# Nanobody substitutions at the surface of a Halieaceae SRPBCC protein

A proline, set in a loop directly after a pair of aspartates, marked the site studied on the SRPBCC domain-containing protein from Halieaceae. The site also included a helix of mixed polar and nonpolar residues and parts of several strands. All structures were predicted, and every change in binding was computed from them rather than measured.

Target sequence: MITEDAVYSDRVAIGAPAKLVWEILLDFERYSEWNGFCPSLENHSLEIGSAVDMMIDLGNGPSRQVEYISRIESERCIAWRMPNRQDDPVHAVRSQYIEPRDEESCIYWTVDEFSGPAMATMMEQLAAAVEAGFNRCAYDLKERAERLYQIHRQET

Starting nanobody: EVQLQESGGGLVQAGGSLRLSCAASGSISSNYLMGWYRQAPGKQREVVAVILLSGSSDYVDSVKGRFTISRDNAKNTVYLQMNSLKPEDTAVYYCNVYRLYFLENSEWGKGTLVTVSS

Computed backbone of the complex, before any changes:
Amino acid sequence: MITEDAVYSDRVAIGAPAKLVWEILLDFERYSEWNGFCPSLENHSLEIGSAVDMMIDLGNGPSRQVEYISRIESERCIAWRMPNRQDDPVHAVRSQYIEPRDEESCIYWTVDEFSGPAMATMMEQLAAAVEAGFNRCAYDLKERAERLYQIHRQET
Amino acid sequence: EVQLQESGGGLVQAGGSLRLSCAASGSISSNYLMGWYRQAPGKQREVVAVILLSGSSDYVDSVKGRFTISRDNAKNTVYLQMNSLKPEDTAVYYCNVYRLYFLENSEWGKGTLVTVSS
């Protein structure tokens, strides 16, 4: 969904526990195994203000992007922001949300929120590519989580 | 890499006009946002106007209706037409390329001084 100032993924139902989905999101070393939107991510400390050094693919191949963790709520939310300097023409914050449904299922969604004097021109150029990338991430995560959960149940 | 060269600054009376030019060397893609920024003495640099390869543009409120950003893609050049100039428009004006996919600055020009006298 694209609004005036934000780009949302679909709200994706995942047939796996919120805790498992959270563990997959934080397992940065394994992103290349499942995440077609962000095939690699490096972060050393998982602290507010720490760098998230990513490769992001908006449909034209991966490009490097560095952002900074801005929010962590265990099993519920992780967010990171651009530098958001005073003279940047656009400010951006990306948040990833997990909403538990029951012990074996949850809803995942992710959003970019934008502001600044160039927000409208940026949205015109990029919003569709960002939405497609976010949906790729969300459905790749669903596929990964449900497969891992199925394997886990078969081993017990 | 993109290199930027500004020109067209100078001294002008209030109510006058100037046209700034920014020539870019190197490859500019559709995900690049070109623009003009300014820094007045003792103030932080601010965005003035931005333009996409498509010609779509935005302005800070204080210059809307007075300034026009445009581009000539064949010359790889961006222009800022400044009309109805005020003393508060006095600043060093910088050209910039911003990479939209990365949400980061790529290159700054060296700046051109605009002085508006009363």

Numbering is sequential along each chain, not by an antibody scheme. In the starting design, which served as the first running best, binder Leu33, Val47 and Tyr98 gathered around that proline, target Pro89. CDR2 lay along the target helix, and CDR3 reached from the helix to the strands.

## L33S and D58S

Predicted affinity fell with L33S and D58S. Binder Leu33 had rested on target Pro89, and binder Asp58 had hydrogen-bonded to the backbone of target Thr121. The smaller serines kept neither interaction, and either loss could have been responsible.

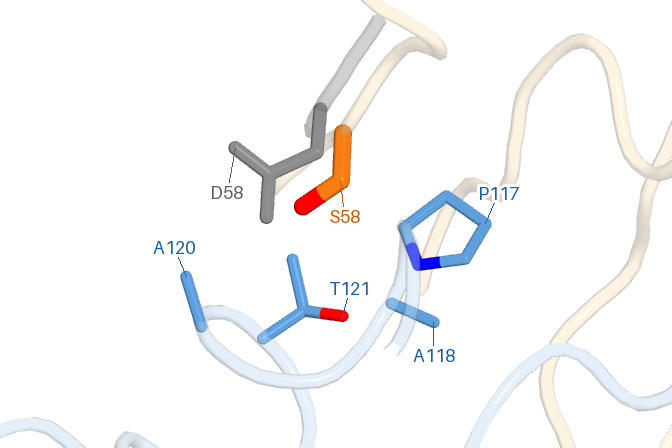
D58S beside target Pro117, Ala118, Ala120 and Thr121, with the old side chain gray, the new one orange and target residues blue. The close-ups each come from a single predicted structure, whose polar contacts are dashed; the text follows the consensus of the predictions, so the two can differ.

## D58V, Y101H and N105M

Combining D58V, Y101H and N105M lowered predicted affinity sharply. Binder Val58 touched target Pro117, but its nonpolar side chain could not replace the hydrogen bond to Thr121. Binder His101 still met target Leu58 and Leu126, though a smaller, more polar ring may have suited these leucines less well. Binder Met105 added contact with target Asp87.

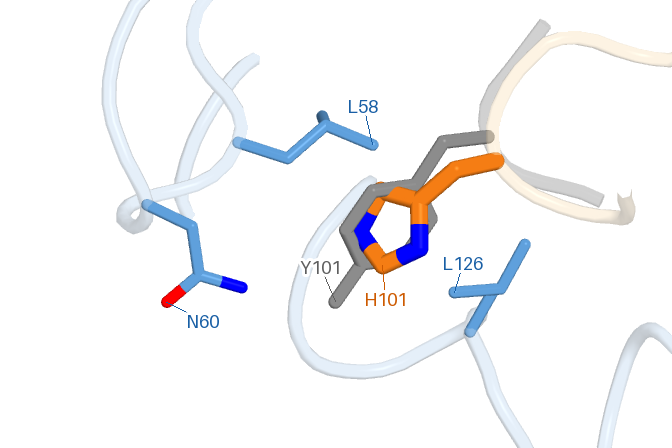
Y101H with target Leu58, Asn60 and Leu126.

## L33M and L100F

The design carrying L33M and L100F fell in predicted affinity. Binder Met33 kept target Pro89 and reached Ala118. Binder Phe100 held target Met122 and Leu126 but lost Gln125, and binder Phe102 left target Ser63, suggesting that the bulkier residue disturbed the seating of CDR3.

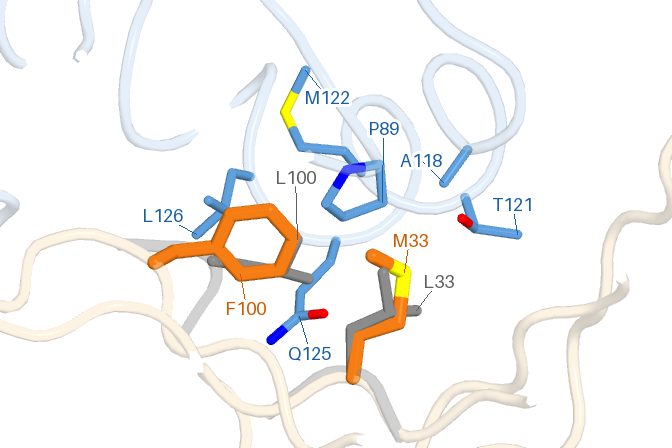
L100F and L33M with target Pro89, Ala118, Met122, Gln125 and Leu126.

## S30I and Y59H

With S30I and Y59H, predicted affinity rose, and this design became the running best. Direct contacts did not explain the rise: binder position 30 only grazed target Gln125 before and after, and position 59 had no stable partner. Binder Tyr101 gained target Met82 and binder Leu103 gained target Pro83, so the effect may have been indirect.

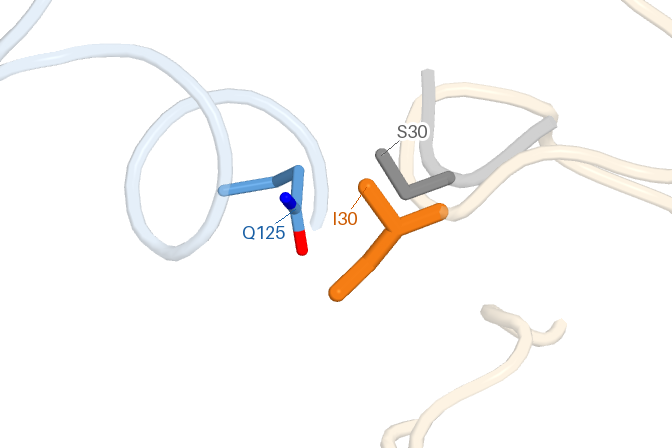
S30I near target Gln125.

## Y98F and Y101S

A large fall in predicted affinity followed Y98F and Y101S. In the running best, binder Tyr101 lay among target Leu58, Met82, Phe114 and Val130, with a hydrogen bond to Asp112 and a backbone hydrogen bond to Gln65. Serine scarcely reached the target, and the pose shifted. Binder Phe98 added target Met82 and Asp88 to its Pro89 contact. Vacating the hydrophobic pocket probably contributed to the fall.

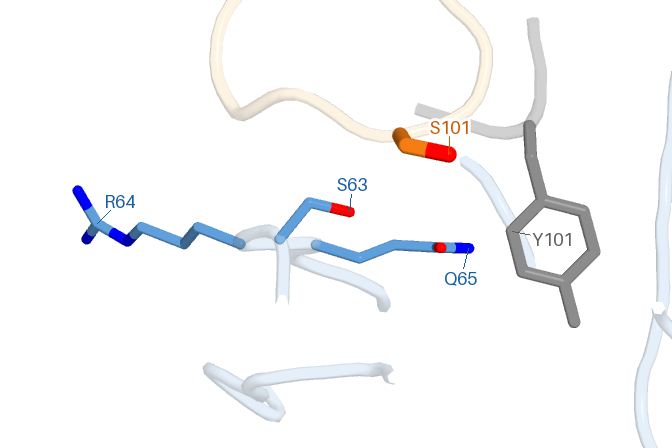
Y101S near target Ser63, Arg64 and Gln65, with the old binder overlaid on the new pose.

## Y98F and L100F

Pairing Y98F with L100F lowered predicted affinity steeply. Binder Phe98 again met target Met82, Asp88 and Pro89, placing a ring with no hydroxyl beside a carboxylate. Binder Phe100 exchanged target Gln125 for Val90, and binder Arg99 lost its hydrogen bond to target Ser63. The new packing apparently came at the expense of the existing fit.

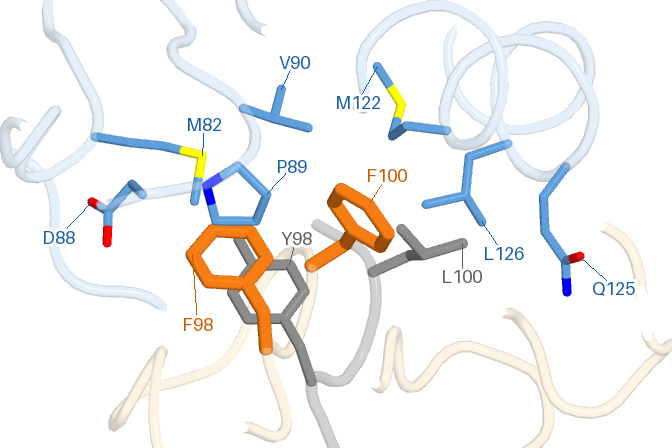
L100F and Y98F with target Met82, Asp88, Pro89, Val90, Met122, Gln125 and Leu126.

## Y101F, F102S and L103F

Predicted affinity was about unchanged by Y101F, F102S and L103F, which were not kept. Binder Phe101 lay against target Ile56 and Leu58 without the tyrosine's hydrogen bonds, while binder Ser102 gave up packing against target Ile56, Leu58, Ser63 and Gln65. Binder Phe103 may have compensated, meeting target Arg64 and Val66 and forming a hydrogen bond between its backbone and that of Arg64.

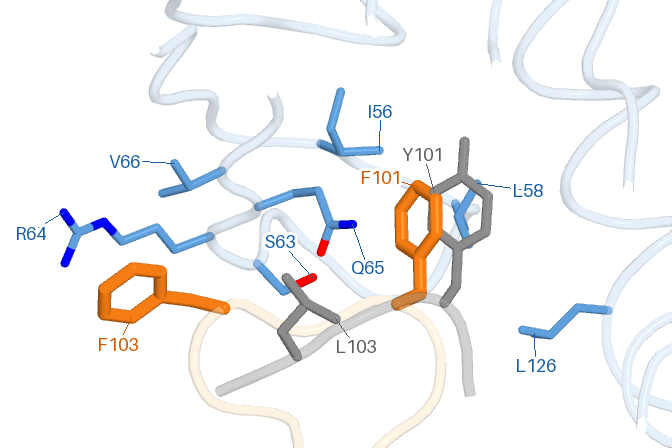
Y101F and L103F with target Ile56, Leu58, Arg64 and Val66.

## S56P and Y98F

S56P with Y98F produced a large drop in predicted affinity. Proline, which has no hydrogen-bond donor, removed the link from binder Ser56 to target Glu124. Binder Phe98 made the same contacts as in earlier designs, but the pose moved and binder Arg45 lost its salt bridge to target Asp87. Losing polar anchors on both helix and loop was a plausible cause.

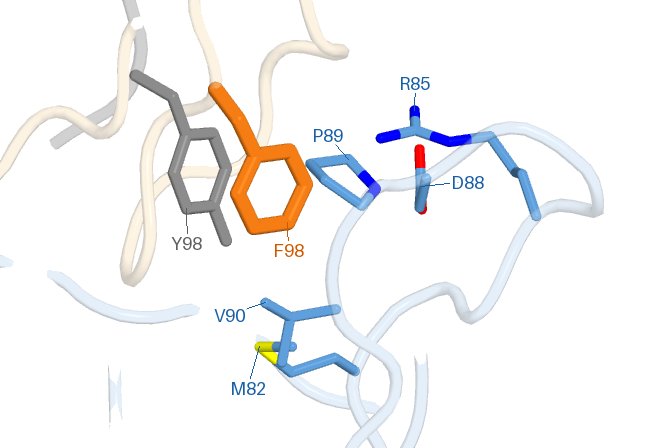
Y98F with target Met82, Arg85, Asp88, Pro89 and Val90.

## L52E and R99G

Predicted affinity fell sharply with L52E and R99G. Binder Glu52 retained the leucine's contacts with target Thr121 and Gln125 but brought a negative charge close to Glu124, where repulsion was likely. Binder Gly99 lacked the arginine's hydrogen bond to target Ser63 and may also have loosened CDR3.

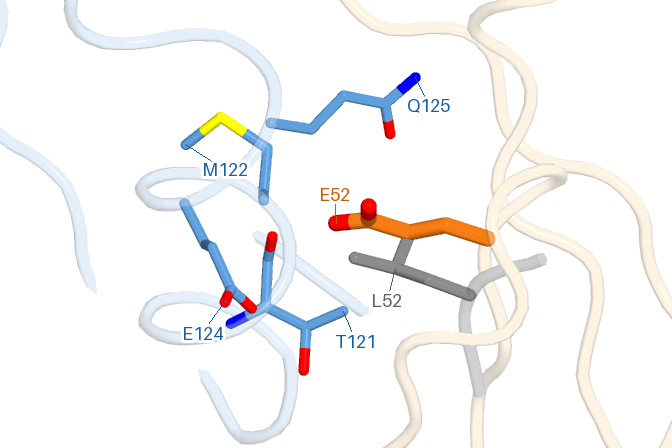
L52E beside target Thr121, Met122, Glu124 and Gln125.

## N31I, Y98R and E104D

Together, N31I, Y98R and E104D raised predicted affinity and were carried into the running best. Binder Arg98 kept target Pro89 and added a salt bridge to Asp88 and a hydrogen bond to the Asp87 backbone. It also approached the positive target Arg85, but binder Asp104 now paired with that residue, whereas Glu104 had paired with target Arg64. Better charge matching along the loop may have outweighed the lost hydrogen bond from binder Asn31 to target Gln125.

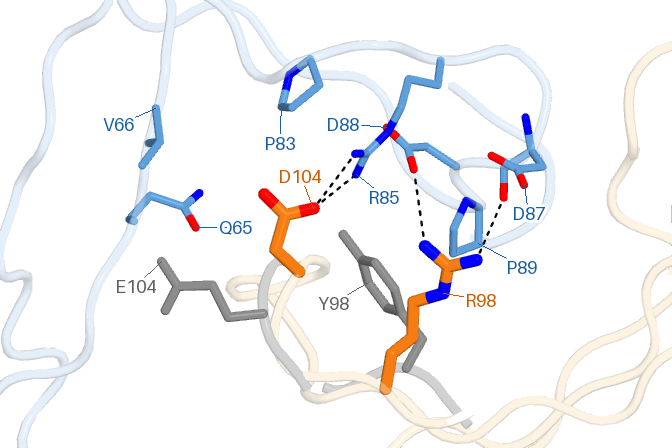
Y98R and E104D with target Arg85, Asp87, Asp88 and Pro89.

## Y101N and L103G

After Y101N and L103G, predicted affinity dropped steeply. Binder Tyr101 had occupied its pocket, and binder Leu103 had covered target Asp88, Pro89 and Val90. The variant could not be placed reliably, so the loss of nonpolar bulk was only a likely explanation.

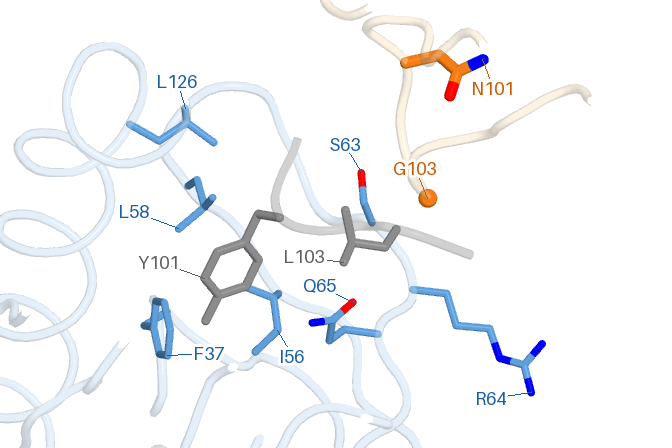
Y101N and L103G overlaid on the earlier design's pose, near target Phe37, Ile56, Leu58, Gln65 and Leu126.

## I31N and R98K

Predicted affinity rose with I31N and R98K, making this design the running best. The restored binder Asn31 regained its hydrogen bond to target Gln125. Binder Lys98 stayed on target Pro89, giving up the arginine's bonds to Asp87 and Asp88 but also its closeness to Arg85. Either the recovered bond or reduced repulsion could have accounted for the gain.

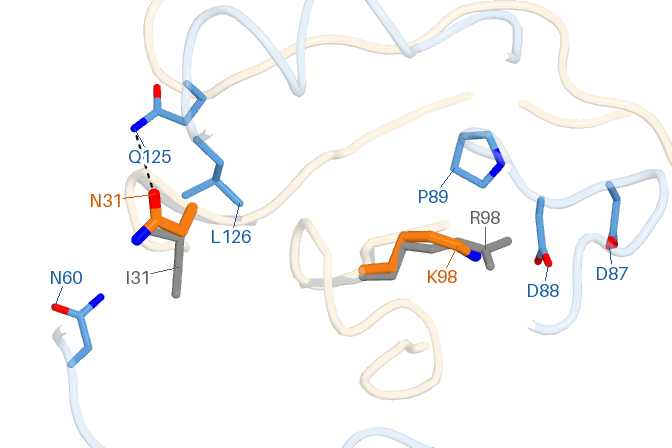
R98K and I31N with target Asp87, Asp88, Pro89 and Gln125.

## S56Q, L100F and F102N

The design with S56Q, L100F and F102N fell far below the running best in predicted affinity. Binder Gln56 preserved the hydrogen bond to target Glu124, but binder Phe100 and Asn31 both lost target Gln125. Binder Asn102 abandoned the ring's packing against target Ile56, Leu58, Ser63 and Gln65, a loss that may have mattered more without the Phe103 that had accompanied F102S.

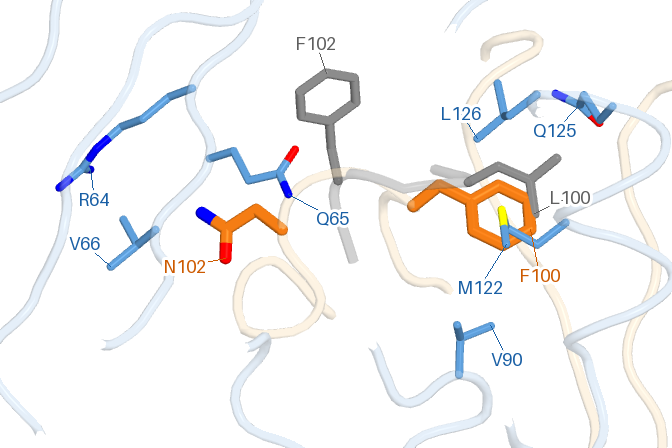
L100F and F102N with target Arg64, Gln65, Val66, Met122, Gln125 and Leu126.

## N31L, V50M and L52Y

N31L, V50M and L52Y brought a large fall in predicted affinity. The original binder residues had contacted target Gln125, Ala118 and Thr121, respectively. Leucine could not supply the asparagine's hydrogen bond, and the larger CDR2 side chains may have crowded the helix, but no dependable pose emerged to confirm this.

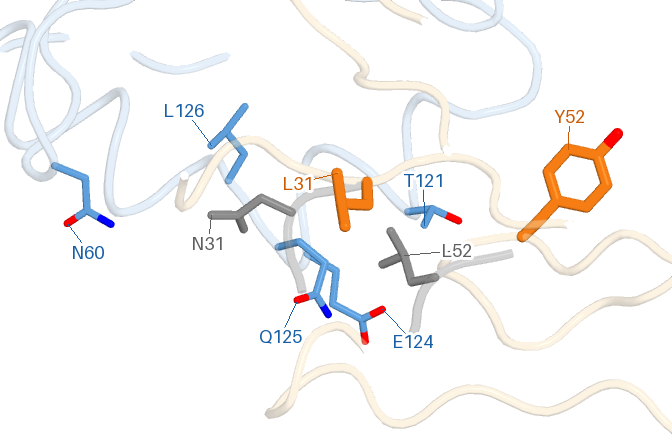
N31L and L52Y near target Thr121, Glu124 and Gln125.

## S54E, S56R and Y101F

Predicted affinity declined sharply with S54E, S56R and Y101F. Binder Glu54 found no lasting partner. Binder Arg56 formed a salt bridge with target Glu124 and a hydrogen bond to Thr121, while binder Asp58 lost its hold on that threonine. Binder Phe101 remained in the pocket without the bond to target Asp112. Since Y101F had also appeared in a neutral design, the missing hydroxyl could not simply be blamed.

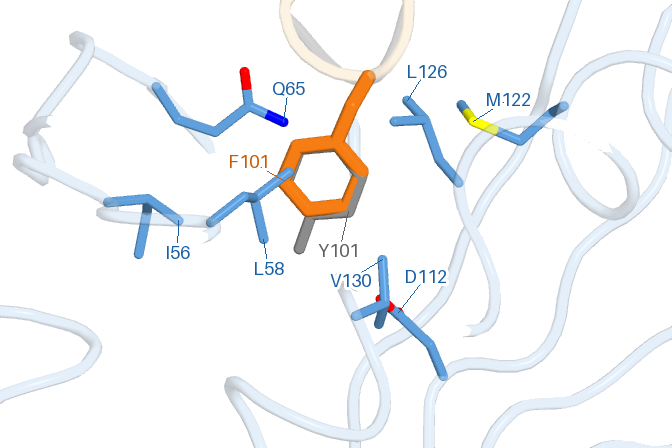
Y101F with target Leu58, Gln65, Asp112, Met122 and Val130.

## L52T, L100F and F102Y

Introducing L52T, L100F and F102Y greatly lowered predicted affinity. Binder position 52 switched from target Thr121 to Gln125, binder Phe100 added target Thr121, and binder Tyr102 lost target Leu58 and Ser63. Binder Asn31 lost its hydrogen bond, and framework Tyr37 and Arg45 no longer packed against target Asp87, suggesting a disturbance across the interface.

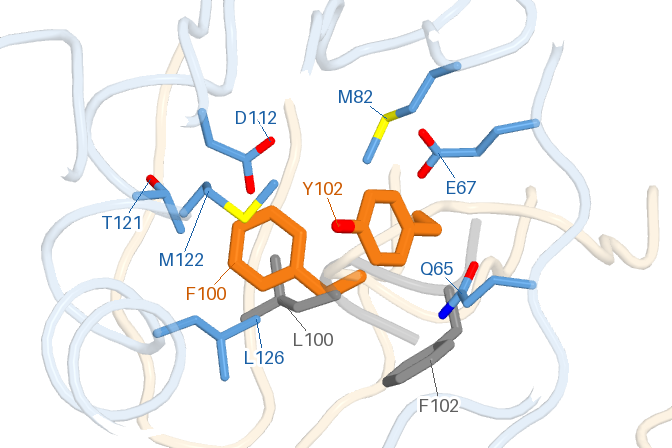
F102Y and L100F with target Gln65, Thr121, Met122 and Leu126.

## The resulting nanobody

The best design overall was the one produced by I31N and R98K. It differed from the start by S30I, Y59H, Y98K and E104D, and had a confidently modelled interface and far higher predicted affinity.

Final sequence: EVQLQESGGGLVQAGGSLRLSCAASGSISINYLMGWYRQAPGKQREVVAVILLSGSSDHVDSVKGRFTISRDNAKNTVYLQMNSLKPEDTAVYYCNVKRLYFLDNSEWGKGTLVTVSS

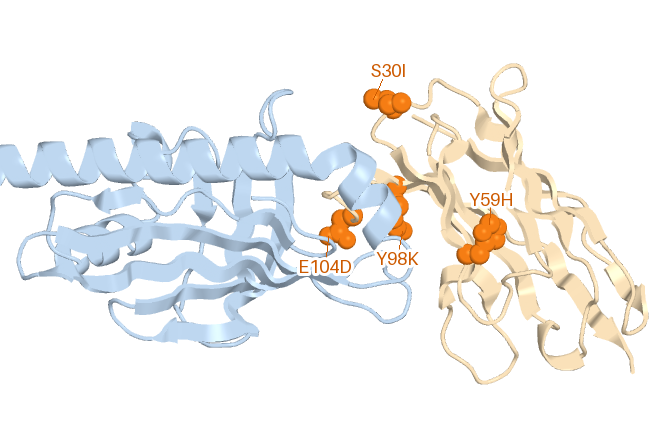
The final complex, with the target pale blue, the binder pale orange and side chains that differ from the start as orange spheres.

## What the predictions favored

At the target's Pro89 loop, the predictions favored nonpolar packing surrounded by complementary charges. Binder Leu33, Val47 and Lys98 enclosed the proline, while binder Arg45 and Asp104 paired with target Asp87 and Arg85, respectively. Long, basic side chains at binder position 98 accompanied gains, whereas phenylalanine always accompanied large falls.

In CDR3, the preferred arrangement placed aliphatic Leu100 against the target helix, Phe102 against the strands, and Tyr101 in the hydrophobic pocket, where its hydroxyl could reach target Asp112. Every design with L100F, or with a smaller polar residue at 101, lost predicted affinity. Removing the ring at 102 was tolerated only alongside Y101F and L103F.

Along the helix, the predictions favored short polar side chains, with binder Asn31, Ser56 and Asp58 bonding to target Gln125, Glu124 and the Thr121 backbone, and modest nonpolar ones at binder positions 50 and 52. They argued against added bulk in CDR2 and against negative charge beside target Glu124. Because substitutions were always made in combination, these preferences remained inferences about individual positions.